Designing a minibinder against HybG

The site on the bacterial hydrogenase maturation factor HybG posed a problem of mixed chemistry. Leucines and methionines, which offer little to hydrogen-bond with, lay beside glutamates and the polar backbone of an N-terminal loop. A three-helix binder of 74 residues had to meet all of these together.

The target sequence was: MCLGIPGQILEIKDVDNLLAVVSVAGVKREVNIACLVGPQQTPEDCVGFWVLVHVGFAMARIDEQEAAEMLIALSELDELE

The starting binder was: GPAAGLSPREIPRRIGEKKVAFHRRVLERALREGKSLREAAEELFEDFKRDVEEIVGEEEAERRVERYREDILN

A model of the two together, with the target as the first chain:
């Protein structure tokens, strides 16, 4: 069973391939952020966002309070991997 | 249909938002009802499928949700 885990975008690693470095529970991972990018939002605009990360992709931006609540829930269910 | 007028960029973004909502609901249900994440997710996949149908239509939603189901349950 594999749920998404909140993480914070730290920097853009590869603008052409839309890869970012995301801190997920204290561990840096390379994550595809293509779902966040659009006419009003460049890759660089996404630095600092909290996002839900699943299977190497940032699914969408979440706010910091929502990220905190989800991390607490994941910890209580022993799902932080 | 529901996908009419959406740019290629908007469809992935809108689906991503529905995925976040699905993950949130699974966590909430598992904690509130004291059930496993697998059981909670199984109960919520039909609601997620309906959310995706609003974006890409029934046939495409079926393909996407079935693939996503494997990502979640494996």
């Amino acid at each position: 069973m594999c749920l998404g885990i909140p993480g914070q975008i730290l920097e853009i690693k590869d603008v052409d391939n839309l890869l970012a470095v995301v801190s997920v529970a204290g561990v840096k991972r390379e994550v595809n952020i293509a779902c966040l990018v659009g006419p009003q939002q460049t890759p660089e605009d996404c630095v600092g966002f909290w996002v839900l990360v699943h299977v190497g992709f940032a699914m969408a931006r979440i706010d910091e309070q929502e990220a905190a609540e989800m991390l607490i829930a994941l910890s209580e269910l022993d799902e932080l991997e | 249909g529901p996908a009419a007028g959406l740019s290629p960029r908007e469809i992935p973004r809108r689906i991503g938002e529905k995925k976040v909502a699905f993950h949130r609901r699974v966590l909430e249900r598992a904690l509130r009802e004291g059930k496993s994440l697998r059981e909670a997710a199984e109960e919520l996949f039909e609601d997620f499928k309906r959310d995706v149908e609003e974006i890409v239509g029934e046939e495409e939603a079926e393909r996407r949700v079935e693939r996503y189901r494997e990502d979640i349950l494996n």

All structures and effects described here were computed by a predictive model, and nothing was measured in a laboratory. Each candidate was made by mutating the parent sequence, meaning the best binder design up to that point, and was compared with it.

The first candidate carried V20->F in helix 1, where valine lay against target L52, M59, A60 and I62. It was expected to be a much weaker binder. The phenylalanine kept target L52 and I62 but exchanged M59 and A60 for E66 and M70, suggesting that the ring was too large for the valine's place.

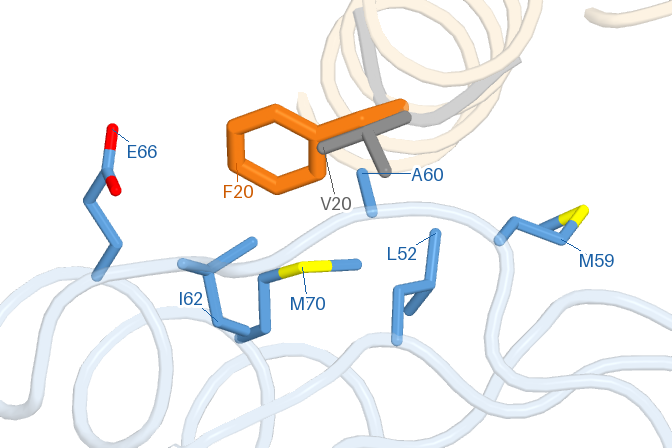
V20->F, with the old side chain gray, the new one orange, and target L52, M59, A60, I62, E66 and M70 blue. Only one of the repeated predictions is pictured each time, with dashes for its possible hydrogen bonds; the text counts only contacts that most of the models share.

Candidate 2 combined L27->I in helix 1 with A41->L in helix 2. The leucine had contacted target L3, M70, A73 and L74, while the alanine grazed target M1. Predicted affinity decreased sharply. Binder I27 retained only target L74, although binder L41 now rested against target M1. Branching nearer the backbone may have spoiled the fit at position 27, but neither mutation was tested alone.

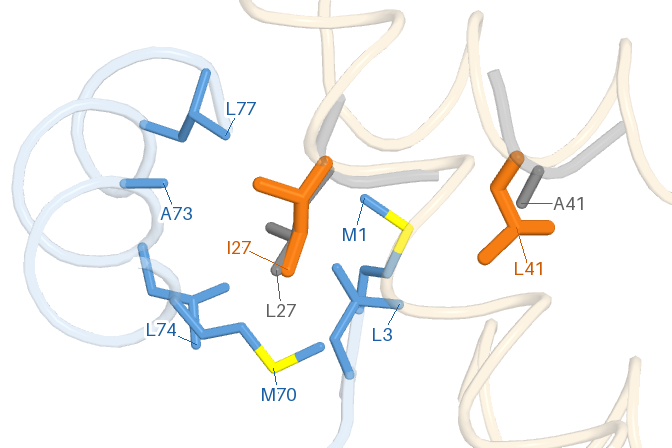
L27->I and A41->L with target M1, L3, M70, A73, L74 and L77.

Candidate 3 changed helix 1 with R24->L and L31->M. The arginine had formed a salt bridge with target E66, and the leucine had touched target A73 and L77. The predicted effect was strongly negative. The binder could not be placed reliably, so the loss of the charge pair was only one possible cause.

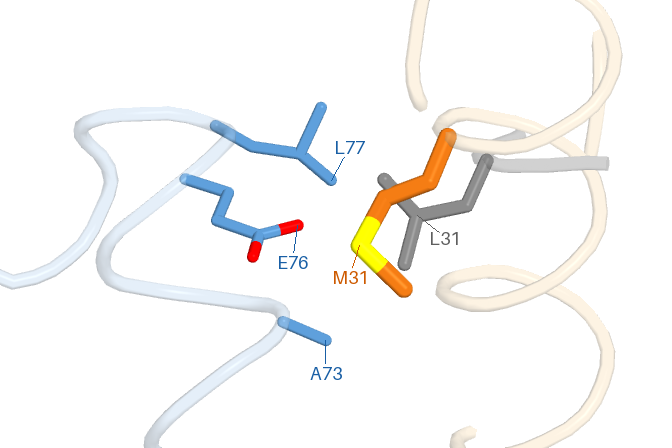
L31->M with target A73, E76 and L77.

Candidate 4 altered the same partner of target E66 through R24->K. Predicted affinity was essentially unchanged, and the parent sequence was retained. Lysine lay against the glutamate and preserved the salt bridge, so either positive side chain appeared to serve.

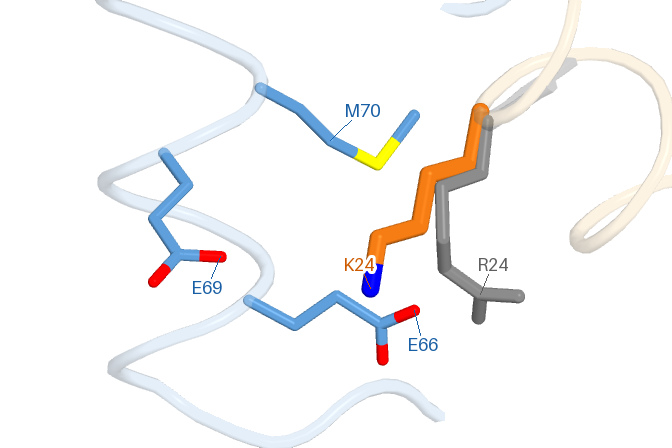
R24->K with target E66, E69 and M70.

Candidate 5 paired R9->Q in helix 1 with R38->M in helix 2. The first arginine had met target G38, and the second had brushed target M1. The candidate came out behind in the prediction. Binder Q9 made no lasting contact, while binder M38 remained marginal. The lost contact or the reduced positive charge could have been responsible.

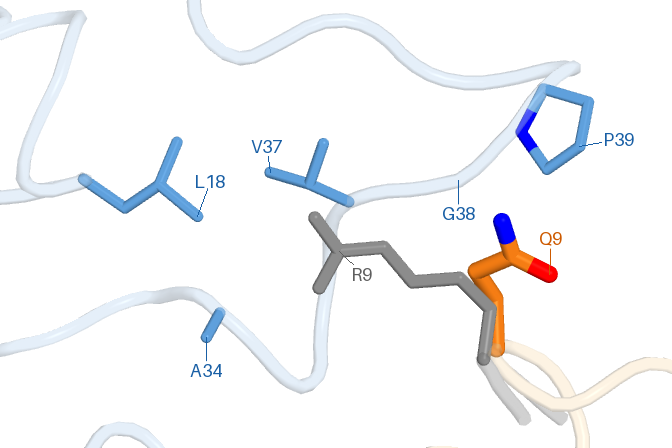
R9->Q with target L18, A34, V37, G38 and P39.

Candidate 6 introduced K19->F, G57->E and I72->V. The lysine in helix 1 had touched target M59, and the loop glycine had no regular partner. The isoleucine in helix 3 had contacted target M1 and H54, with a backbone hydrogen bond to target C2. Predicted affinity increased, and all three mutations entered the parent sequence.

Binder F19 spread across target L52, H54 and M59. Binder V72 lost target H54 but kept its other interactions, and binder E57 stayed out of the interface. Nearby contacts shifted too, with binder A30 gaining target L77 and binder V26 losing target L3. Covering more nonpolar surface with the ring was a plausible source of the gain, although its contribution was not isolated.

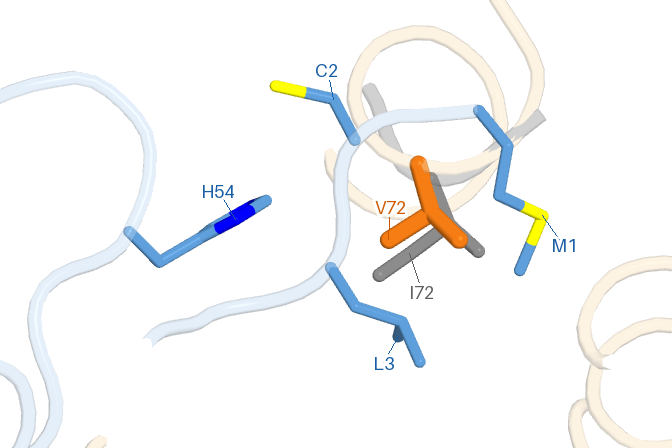
I72->V with target M1, C2, L3 and H54.

Candidate 7 carried Y68->I and L73->A in helix 3. The tyrosine had rested on target H54 and M59, and the leucine had skimmed target M1. It came out far behind in the prediction. Neither replacement held a contact, and the backbone bond between binder V72 and target C2 disappeared. The larger side chains had probably helped to position this end of the binder.

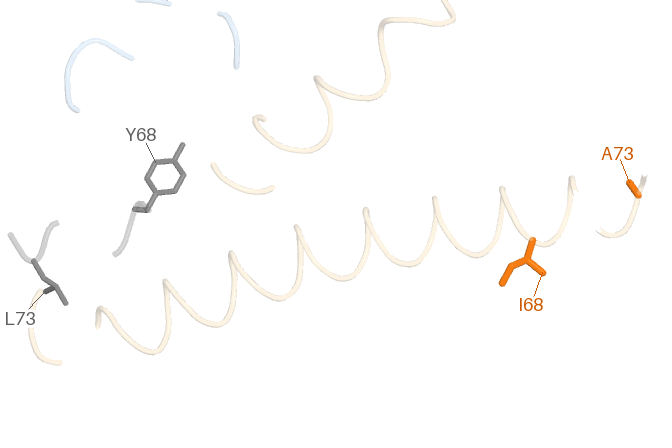
Y68->I and L73->A, with the old binder superimposed on the new pose.

Candidate 8 combined R9->Y, V20->N and N74->G. The valine had sat against target L52, A60 and I62, whereas the arginine only grazed target V37 and G38, and the terminal asparagine grazed target M1. Predicted affinity decreased greatly. Binder N20 lost target I62 and hydrogen-bonded to E66, the tyrosine met target G38 and P39, and the glycine had no lasting partner. Partly burying an amide among nonpolar groups may have cost more than the new bond repaid, though the other mutations could have contributed.

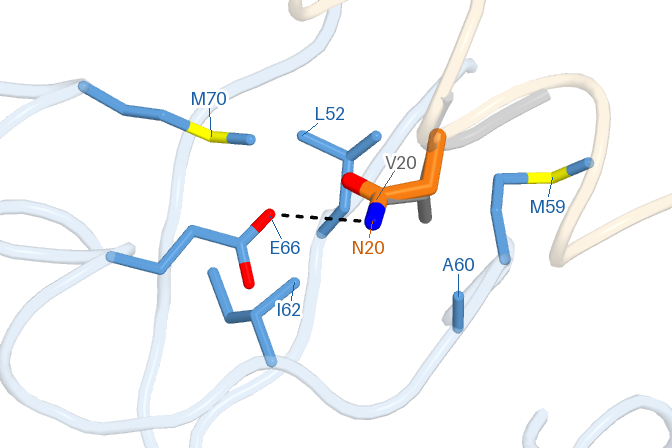
V20->N with target L52, M59, A60, I62, E66 and M70.

Candidate 9 made E17->F and V72->E. The helix 1 glutamate had lightly touched target M59 and A60, while the valine engaged target M1 and the C2 backbone. A much weaker binder was expected. Binder F17 reached target A60, but binder E72, Y68 and D71 all lost their hold. A charge beside the target's methionine may have dislodged the end of helix 3.

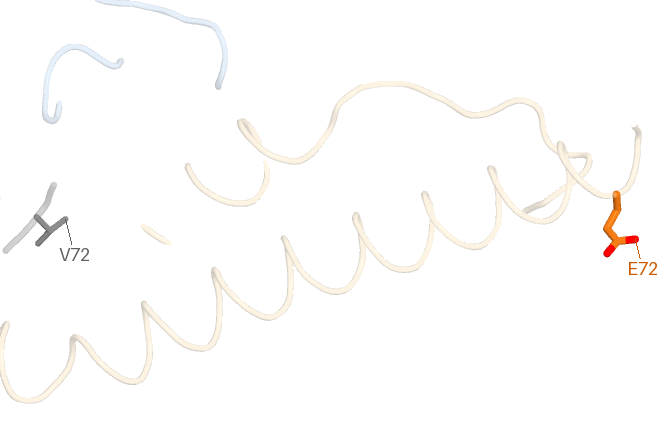
V72->E, with the old binder overlaid on the new pose.

Candidate 10 joined E17->D, at the fringe of target M59 and A60, with L27->E, where leucine met target M70, A73 and L74. The predicted effect was large and negative. No dependable arrangement of the complex emerged. A carboxylate is costly to remove from water, which made position 27 the likelier cause.

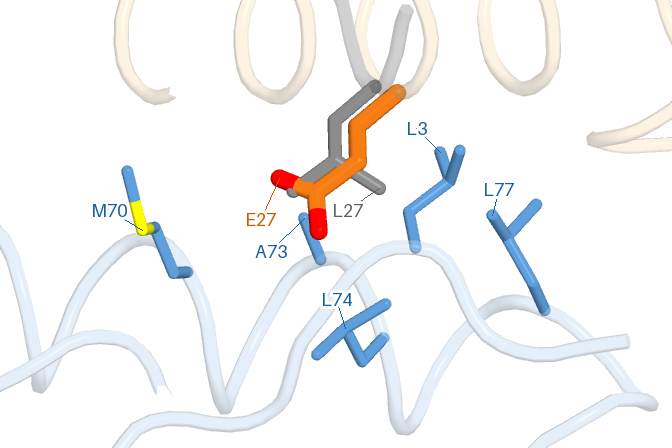
L27->E with target L3, M70, A73, L74 and L77.

Candidate 11 carried only L37->D, replacing a helix 2 leucine that touched target M1, L3 and L77. Predicted affinity decreased steeply, and the binder's placement was again uncertain. Short, charged aspartate presumably could not replace a hydrocarbon bridge between the target's N-terminal loop and its C-terminal helix.

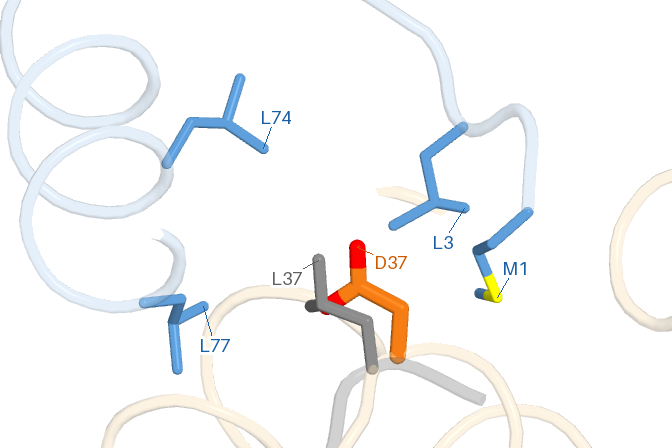
L37->D, superimposed on the earlier design's pose, with target M1, L3, L74 and L77.

Candidate 12 combined F19->K, H23->F and D71->E. The phenylalanine had covered target L52, H54 and M59, and the helix 3 aspartate had touched target V55. The helix 1 histidine had contacted target L3, G4 and L52, hydrogen-bonding to the G4 backbone. This candidate came out behind in the prediction.

Binder F23 added target M70 and L74 but could not form the hydrogen bond. The restored lysine reached only target M59, and the glutamate left target V55. The extra nonpolar contact apparently failed to offset these losses.

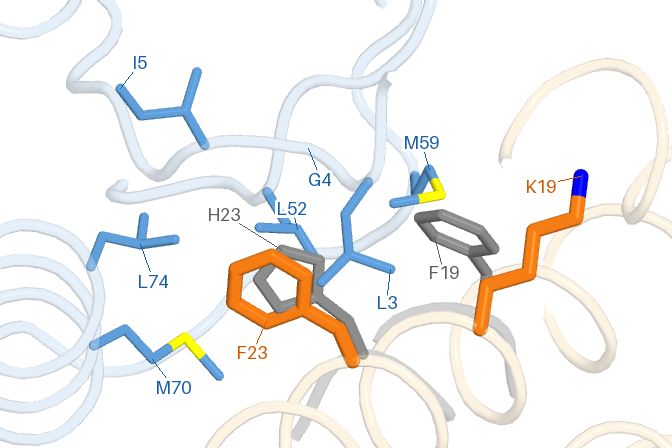
H23->F and F19->K with target L3, G4, L52, M59, M70 and L74.

Candidate 13 tested L27->F, at the leucine facing target M70, A73 and L74. It was expected to bind much more weakly. The ring kept those partners and added target L3, so its own contacts did not explain the result. Its bulk may have disturbed the wider fit, since binder F19 lost target L52 and binder Y68 lost target H54.

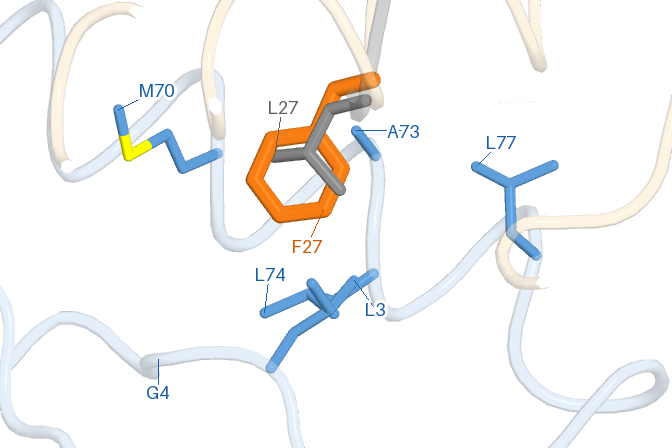
L27->F with target L3, G4, M70, A73, L74 and L77.

Candidate 14 paired L37->I with D71->E. The leucine had contacted target M1, L3 and L77, and the aspartate target V55. The predicted effect was negative. Isoleucine exchanged target M1 for E79, while the glutamate kept target V55. Leucine's shape may have suited the site better, although a cost from D71->E could not be excluded.

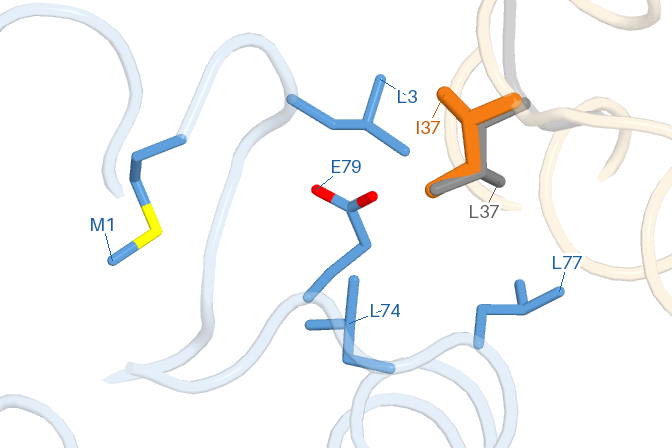
L37->I with target M1, L3, L74, L77 and E79.

Candidate 15 made H23->Q, at the histidine that touched target L3, G4 and L52 and bonded to the G4 backbone. It was expected to be a stronger binder and became the parent sequence. Glutamine preserved all of these interactions, so the contacts alone did not account for the gain. Its flexible amide perhaps made the hydrogen bond with better geometry than the rigid ring.

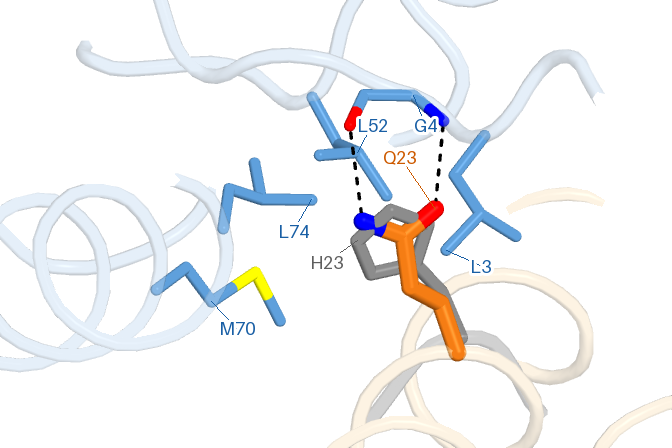
H23->Q with target L3, G4, L52, M70 and L74.

Candidate 16 carried P12->A and Y68->F. The helix 1 proline had brushed target C35, and the tyrosine by now rested only on target M59. The pair came out ahead in the prediction and was carried forward. Both replacements kept the same partners, and binder R9 gained target A34. Removing proline may have steadied the helix, or removing the hydroxyl may have suited the neighbouring methionine; the two effects were not separated.

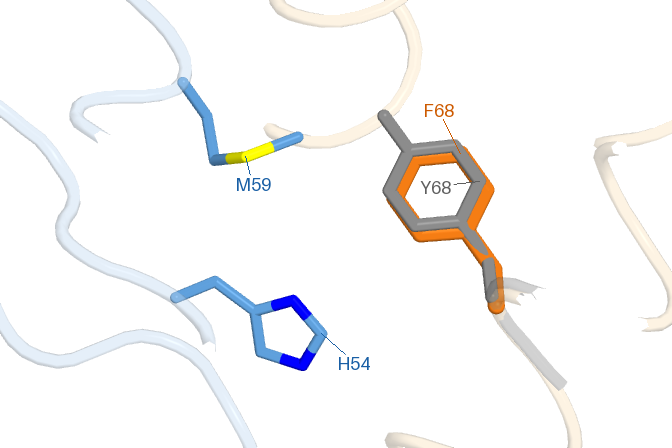
Y68->F with target H54 and M59.

Candidate 17 introduced V52->A in helix 2 and E70->R in helix 3, where neither original residue had a regular target partner. Predicted affinity decreased sharply. The replacements also lacked partners, yet binder F68 lost target M59, binder D71 lost target V55, and the backbone bond to target C2 vanished. Altered packing or charge within the binder may have shifted helix 3.

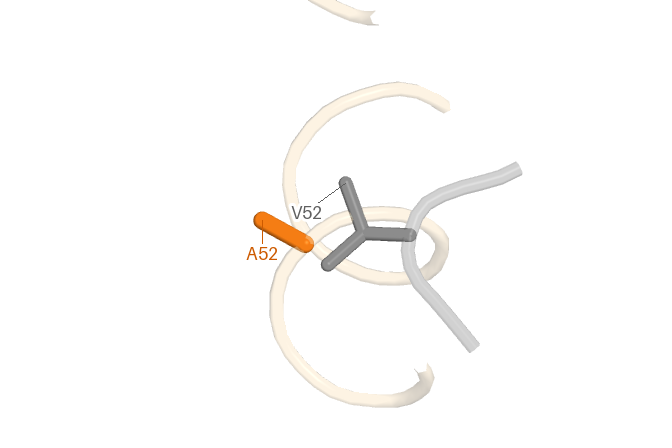
V52->A, with no target residue near enough to be shown.

Candidate 18 combined S36->T in a loop with R67->G in helix 3, also at positions without lasting target contact. It came out about level in the prediction, and the parent sequence was kept. Neither new residue engaged the target, and the fold apparently tolerated both.

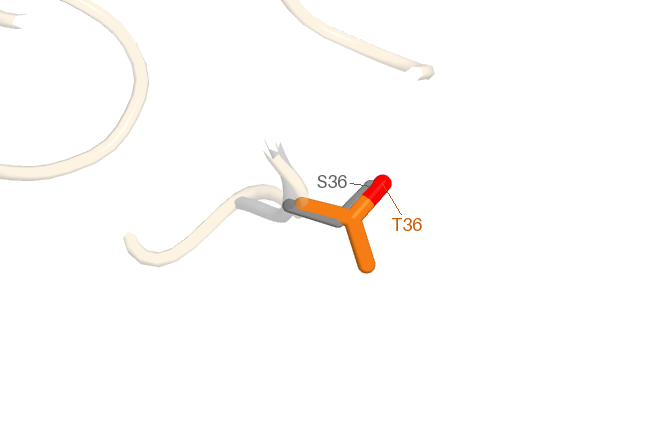
S36->T, with no target residue near enough to be shown.

The best design overall was candidate 16, which had accumulated P12->A, K19->F, H23->Q, G57->E, Y68->F and I72->V. It was expected to be a much stronger binder than the starting design, and its interface was predicted with confidence.

Its sequence was: GPAAGLSPREIARRIGEKFVAFQRRVLERALREGKSLREAAEELFEDFKRDVEEIVEEEEAERRVERFREDVLN

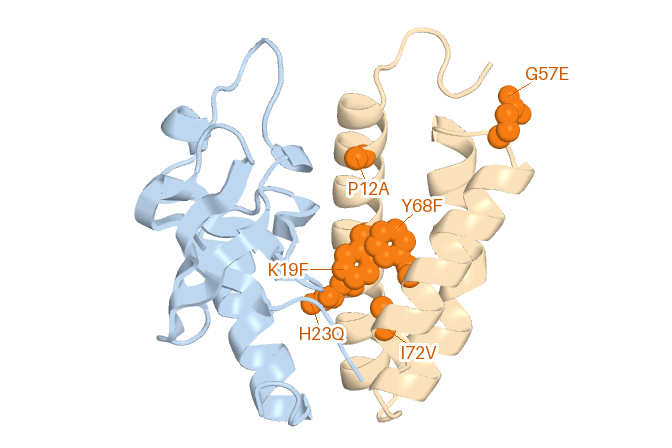
The final complex, with the target pale blue, the binder pale orange, and side chains that differ from the start as orange spheres.

Taken together, the predictions favored a closely fitted nonpolar face on binder helix 1. This meant a compact valine at position 20 against target L52, A60 and I62, and a leucine at 27 against target M70, A73 and L74. An aromatic ring at 19 over target L52, H54 and M59 was also favored, though only in combined mutations. Polar groups suited positions with definite partners: glutamine at 23 for the target G4 backbone, and arginine or lysine at 24 for target E66.

Beyond that helix, the predictions favored leucine at binder position 37 against target M1, L3 and L77. Combined mutations also pointed to an aromatic residue at 68 beside target M59, and a nonpolar residue at 72 with its backbone bonded to target C2. The changes to avoid were large rings at 20 or 27, aspartate at 37, and probably polar or charged groups at 20, 27 or 72. Even mutations away from the interface called for care where they might move helix 3.